The starting design is a 63-residue minibinder that lays two helices against a largely helical chemotaxis protein from Campylobacter. All structures and binding effects described here are predicted, and none has been measured.

Target sequence: MVRMFNDSAFIASARVQISEQINQCLNDLGGLNSVVKSANIAKLDDNGLALINEVKNGISQISSLLQNANTMLSNIEHFLISDEFPTSQEMQESIKNSGADAKALDELDEYKQLSQNTKLKFAFIACNYELISRMLDSASELSAVLLKATNKIS

Starting design: SAEELARRLLTIAGKLFERLLERYRKTGSPASIQRVYTLYYFLVYFAYRAIRQLEKEEKEKKQ

In silico complex, binder last:
Amino acid sequence: MVRMFNDSAFIASARVQISEQINQCLNDLGGLNSVVKSANIAKLDDNGLALINEVKNGISQISSLLQNANTMLSNIEHFLISDEFPTSQEMQESIKNSGADAKALDELDEYKQLSQNTKLKFAFIACNYELISRMLDSASELSAVLLKATNKIS
Amino acid sequence: SAEELARRLLTIAGKLFERLLERYRKTGSPASIQRVYTLYYFLVYFAYRAIRQLEKEEKEKKQ
Repeated sequence: MVRMFNDSAFIASARVQISEQINQCLNDLGGLNSVVKSANIAKLDDNGLALINEVKNGISQISSLLQNANTMLSNIEHFLISDEFPTSQEMQESIKNSGADAKALDELDEYKQLSQNTKLKFAFIACNYELISRMLDSASELSAVLLKATNKIS
Repeated sequence: SAEELARRLLTIAGKLFERLLERYRKTGSPASIQRVYTLYYFLVYFAYRAIRQLEKEEKEKKQ
């Protein structure tokens, strides 16, 4: 099919699972904020105070991960829709900084036959998407650990 | 040609999808598997855009 849907509808459909994970993390963040807001600090022992401080630090970390992941995702969507990709140097640096392993692409004969610019765009999308995935996994894991821990003091 | 480019890009997307799905089937979570589908859809969309650009260029060369 040459044309499936309009560009915005297709992108929105493709990201539904990511949006659901982000929404779950935001819901967990709301729960952690409630624990901090409702905590009676005067009645907590040293372990309870330490946990409240860990939850405060965790809220900051989770918020940063979600903001960064959401910004990167929006940038990729913009680049896909507009074809206004960063310069070759910027894409190369972004791929390097992503920490993602591009070996799987370099081994594919079909990838090797692409123009250098098309190779770079493909790798840029895949590698930055893997970084987004790691950010979301980190946010989800930290949220779950802290929520479980807070159940012990409620 | 646009058709050949589309086949290459979709093949790459499919092969990457299969490799990632196999990796996460062994060690992954349901959320990780869902994200492999999203990446596949983004790469399919990238292929769609590349096809449209080449079709536009081919039409302009015939003028």

The binder's second helix sets Y41, F42, Y45 and F46 against a mostly hydrophobic surface that includes target F10, I11, L80, F122 and I125. On either side, binder R35 and R49 form salt bridges with target D137 and D7, respectively. The first helix rests L9 and I12 against target L114 and F122, while its K15, R19 and R23 pair with target E110, E107 and E130.

The first step, F46->G, ranks worse than the start. Binder F46 sits among target L80, F85, T118, K121, F122 and I125, and with glycine there the binder cannot be placed reliably. Losing the ring probably leaves this hydrophobic site empty, and glycine may also loosen the helix.

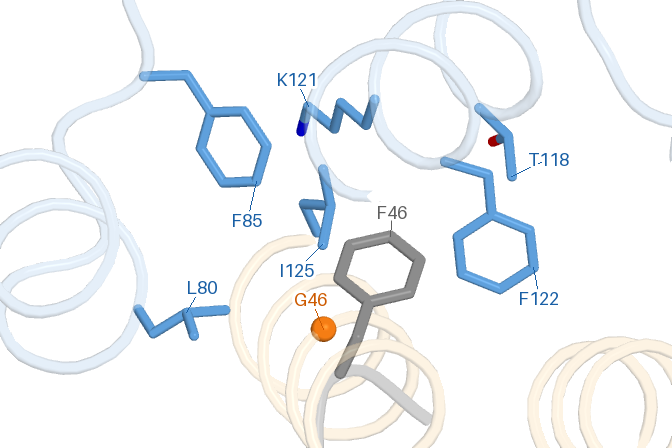
F46->G, with the old side chain in gray, the new residue in orange, and target residues including L80, F85, F122 and I125 in blue. These views use one predicted model apiece and draw its polar contacts as dashes; the description keeps to bonds found in a majority of the models.

I12->V ranks far better and becomes the running best. Valine, one carbon smaller, keeps isoleucine's contacts with target E110, Y111 and F122 but no longer reaches L114. Elsewhere, binder A31 and L20 meet target Q21 and E130, respectively, while binder L9 leaves target F122. The smaller side chain may let both helices settle more comfortably.

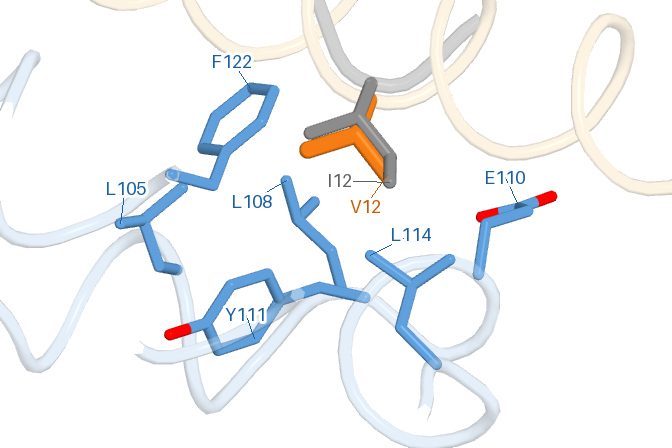
I12->V beside target E110, Y111, L114 and F122.

With V12 in place, R35->N ranks far worse. The arginine lies along target I18, Y129 and L136, hydrogen-bonds to Q21 and S133, and pairs with D137. Asparagine is short and neutral, so it is unlikely to span that network, and the variant has no dependable predicted placement.

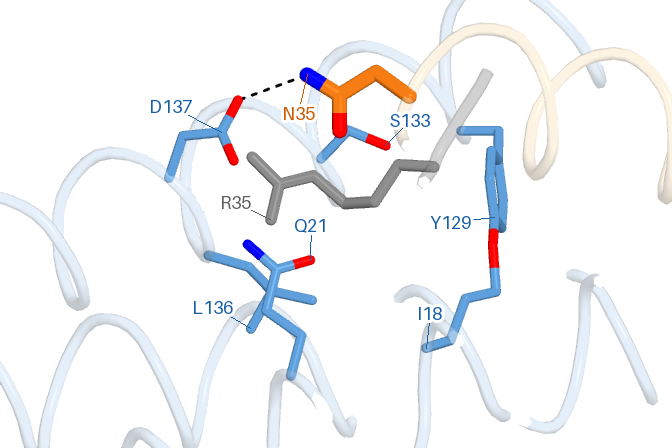
R35->N with target Q21, Y129, S133 and D137.

The next step, I51->A, ranks better and joins V12 in the running best. Neither side chain makes steady contact with the target. Binder L9 gains contact with target T118 and F122, while binder L20 and Y48 lose target E130 and M4. The effect seems indirect, and these shifts do not clearly explain it.

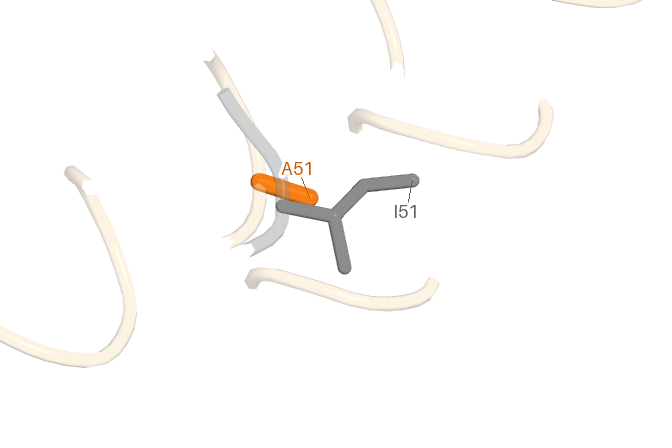
I51->A, with no target residue near enough to be drawn.

L39->F ranks far worse than this running best. Leucine rests against target Y129, and phenylalanine reaches A126 as well, but binder R35 stops packing against Y129. The larger ring may disturb the arginine one helical turn away, at a cost the added contact does not repay.

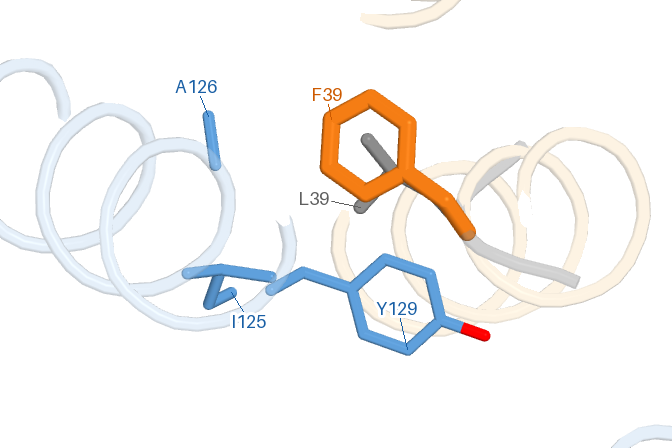
L39->F next to target I125, A126 and Y129.

With R35->K, the design ranks worse. Lysine keeps the salt bridge to target D137 and the hydrogen bond to Q21, but gives up hydrogen bonding to S133 and contact with L136. Binder R8 also loses target Q113. Positive charge appears to do only part of the job, since lysine's amine cannot spread hydrogen bonds as widely as arginine's guanidinium group.

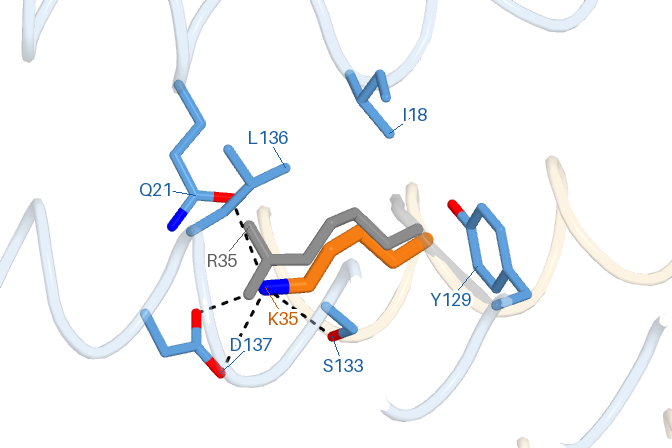
R35->K among target I18, Q21, S133, L136 and D137.

Y48->V leaves the ranking about the same, so the running best keeps tyrosine. The ring touches F5 in a target loop, whereas valine has no steady partner, and binder Y41 picks up target A14. The loop contact seems to contribute little.

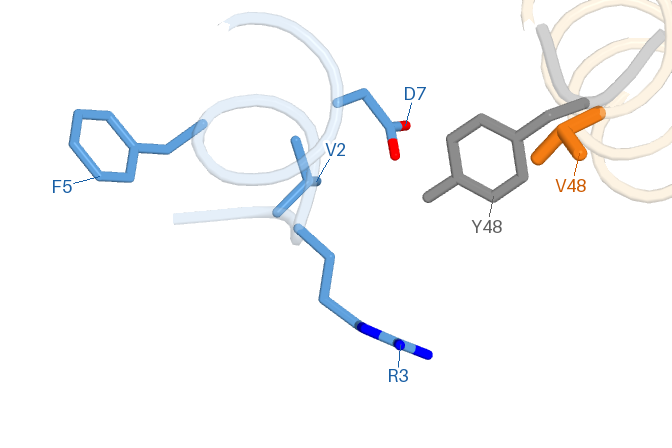
Y48->V near target V2, R3, F5 and D7.

The step A31->Y ranks worse. Alanine sits against target Q21 and hydrogen-bonds to it through the backbone, while tyrosine holds no lasting contact. Binder Q34 also loses its hydrogen bond to Q21, and binder R35 its packing against target Q21 and L136. A bulky ring probably prevents the close approach these neighbours need.

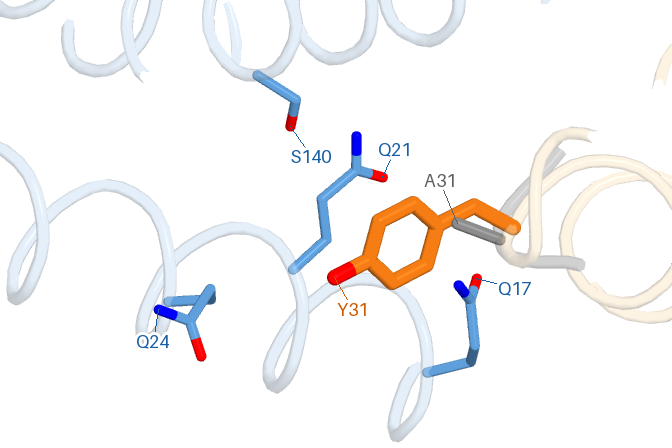
A31->Y with target Q17, Q21, Q24 and S140.

R35->M ranks far worse. Methionine preserves the packing against target Q21, Y129, S133 and L136, and the backbone hydrogen bond to Y129 survives. The salt bridge to D137 and the side-chain hydrogen bonds disappear, however, which suggests that filling the space cannot replace arginine's charged tip.

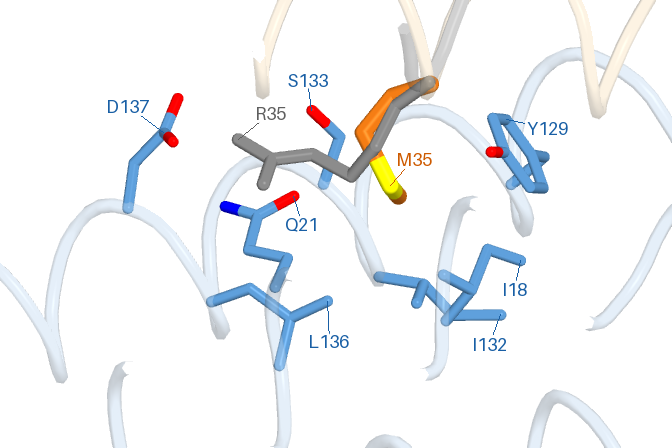
R35->M alongside target Q21, Y129, S133, L136 and D137.

After A31->P, the design ranks far worse. Alanine's packing and backbone hydrogen bond with target Q21 are gone, and proline finds no steady replacement. Farther away, binder L16 and F42 lose target L105 and E77, respectively. Proline's constrained backbone may alter this part of the helix and shift how the whole binder sits.

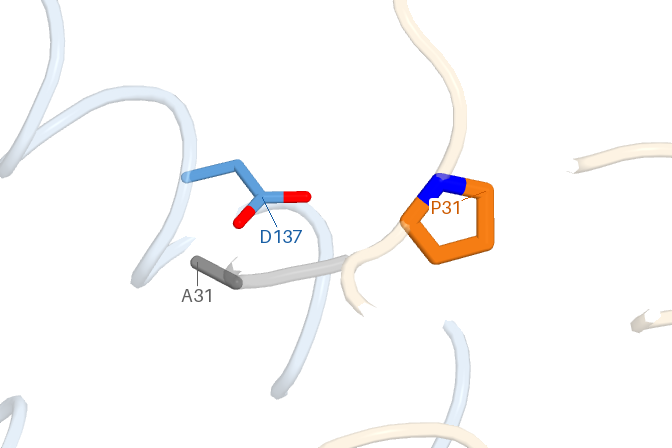
A31->P near target D137, with the old binder laid onto the new pose.

V12->Y ranks far worse. Valine fits against target E110, Y111 and F122, but with tyrosine the binder's position becomes uncertain. Together with valine's advantage over isoleucine, this points to a tight site suited to a small hydrophobic side chain.

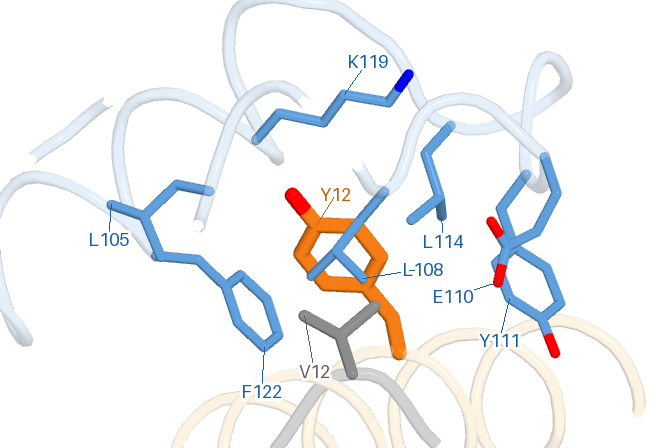
V12->Y amid target L108, E110, Y111, L114 and F122.

The edit R35->V ranks far worse. No reliable arrangement of the complex emerges once arginine's links to target Q21, S133 and D137 are removed. Valine suits binder position 12, but here it presumably lacks both the reach and the polar end required.

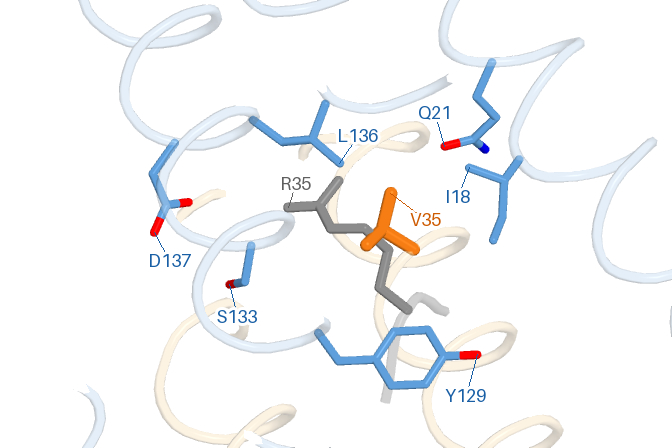
R35->V facing target Q21, Y129, S133 and D137.

L9->W gives a design that ranks far worse. Leucine lies against target L114, T118 and F122, whereas the tryptophan variant cannot be positioned with confidence. Although both residues are hydrophobic, the broad, rigid indole is probably too large for the space.

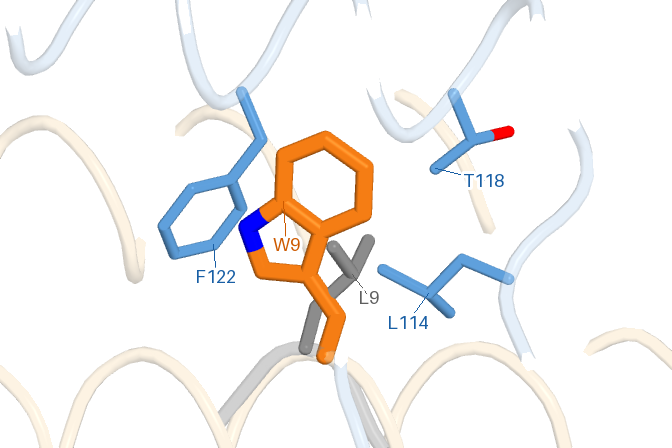
L9->W beside target L114, T118 and F122.

R35->T ranks far worse, and the prediction settles on no trustworthy pose. Threonine can form hydrogen bonds, but its hydroxyl stays near the backbone and carries no charge. It seems unable to connect target Q21, S133 and D137 as arginine does.

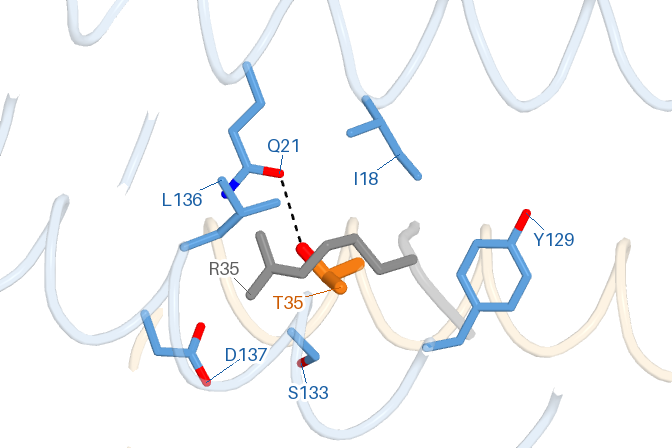
R35->T with target I18, Q21, S133 and D137.

With L9->Q, the design ranks worse. Glutamine retains leucine's contact with target F122 but loses L114 and T118. Binder R8 drops its hydrogen bond to target Q113, while binder S29 gains one to target D137. A polar amide is likely a poor match for the mostly nonpolar patch that leucine covers.

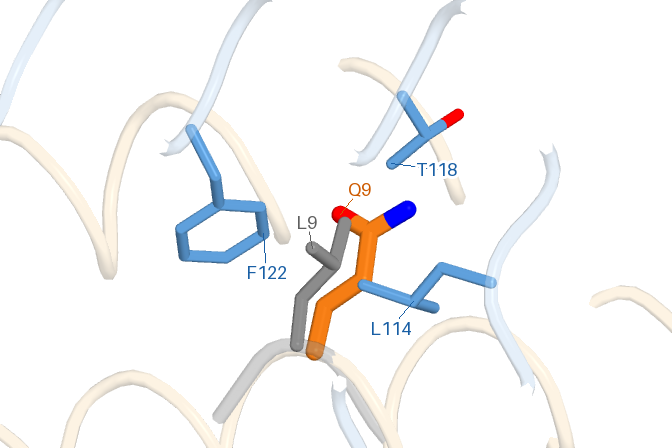
L9->Q next to target L114, T118 and F122.

The step R8->Y ranks far worse. In the running best, arginine hydrogen-bonds to target Q113 and lies against both Q113 and L114, which tyrosine only grazes. Binder Q34 also loses its hydrogen bond to target Q21. A long, flexible donor may follow this surface more closely than a stiff ring can.

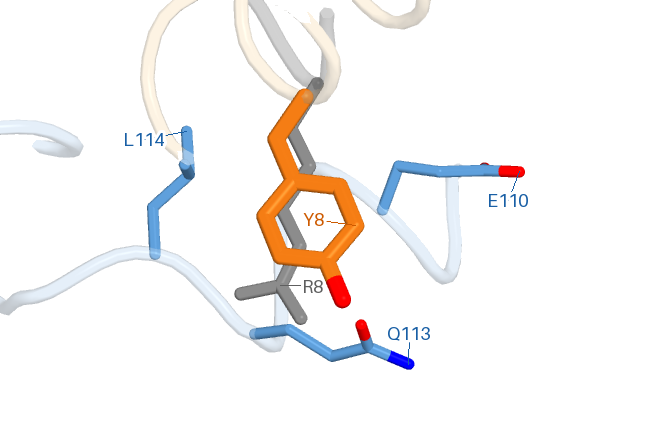
R8->Y near target E110, Q113 and L114.

L9->M ranks about level with the running best, and leucine stays. Methionine covers the same target residues, L114, T118 and F122, and binder K15 adds packing against target E110. A flexible hydrophobic side chain of similar size appears to serve about as well.

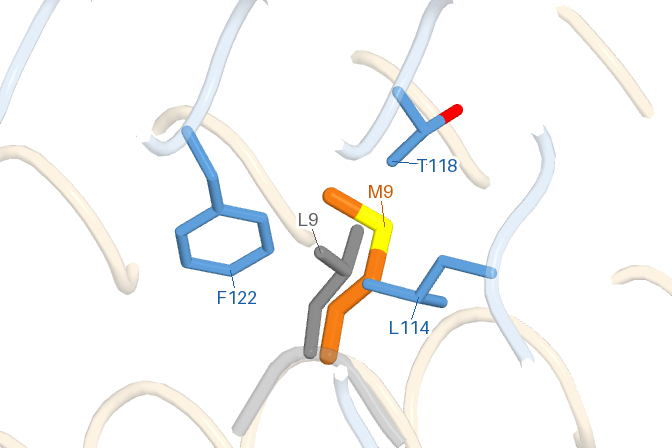
L9->M alongside target L114, T118 and F122.

The best design overall carries I12->V and I51->A. It ranks far better than the start, and its interface is predicted with confidence.

Final design: SAEELARRLLTVAGKLFERLLERYRKTGSPASIQRVYTLYYFLVYFAYRAARQLEKEEKEKKQ

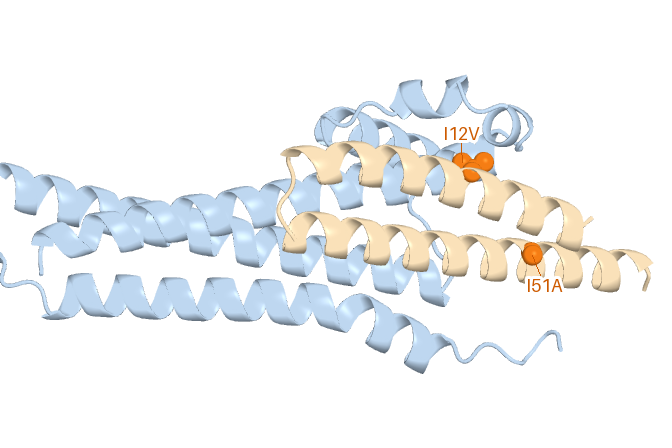
The whole final complex, with the target in pale blue, the binder in pale orange, and the side chains from I12->V and I51->A as orange spheres.

On the binder's second helix, the predictions favor arginine at position 35, where its stem lies along target Y129 and L136 and its tip engages Q21, S133 and D137. Lysine is a partial substitute, and every neutral replacement tried ranks far worse. They also favor keeping F46 in the hydrophobic site around target L80, F122 and I125, though only glycine is compared with it. Around the arginine, alanine at 31 and leucine at 39 are preferred, with aromatic rings at either position and proline at 31 best avoided. Binder position 48 tolerates valine, and alanine outranks isoleucine at 51 without steady target contact. Binder F42, Y45 and R49 also sit in the modelled interface, but no step tests them.

On the first helix, the predictions favor a compact valine at 12 against target Y111 and F122, leucine or methionine at 9 against target L114, T118 and F122, and arginine at 8 beside target Q113. They disfavor a polar amide at 9, and the large aromatic residues tried at 8, 9 and 12 all sharply weaken predicted binding.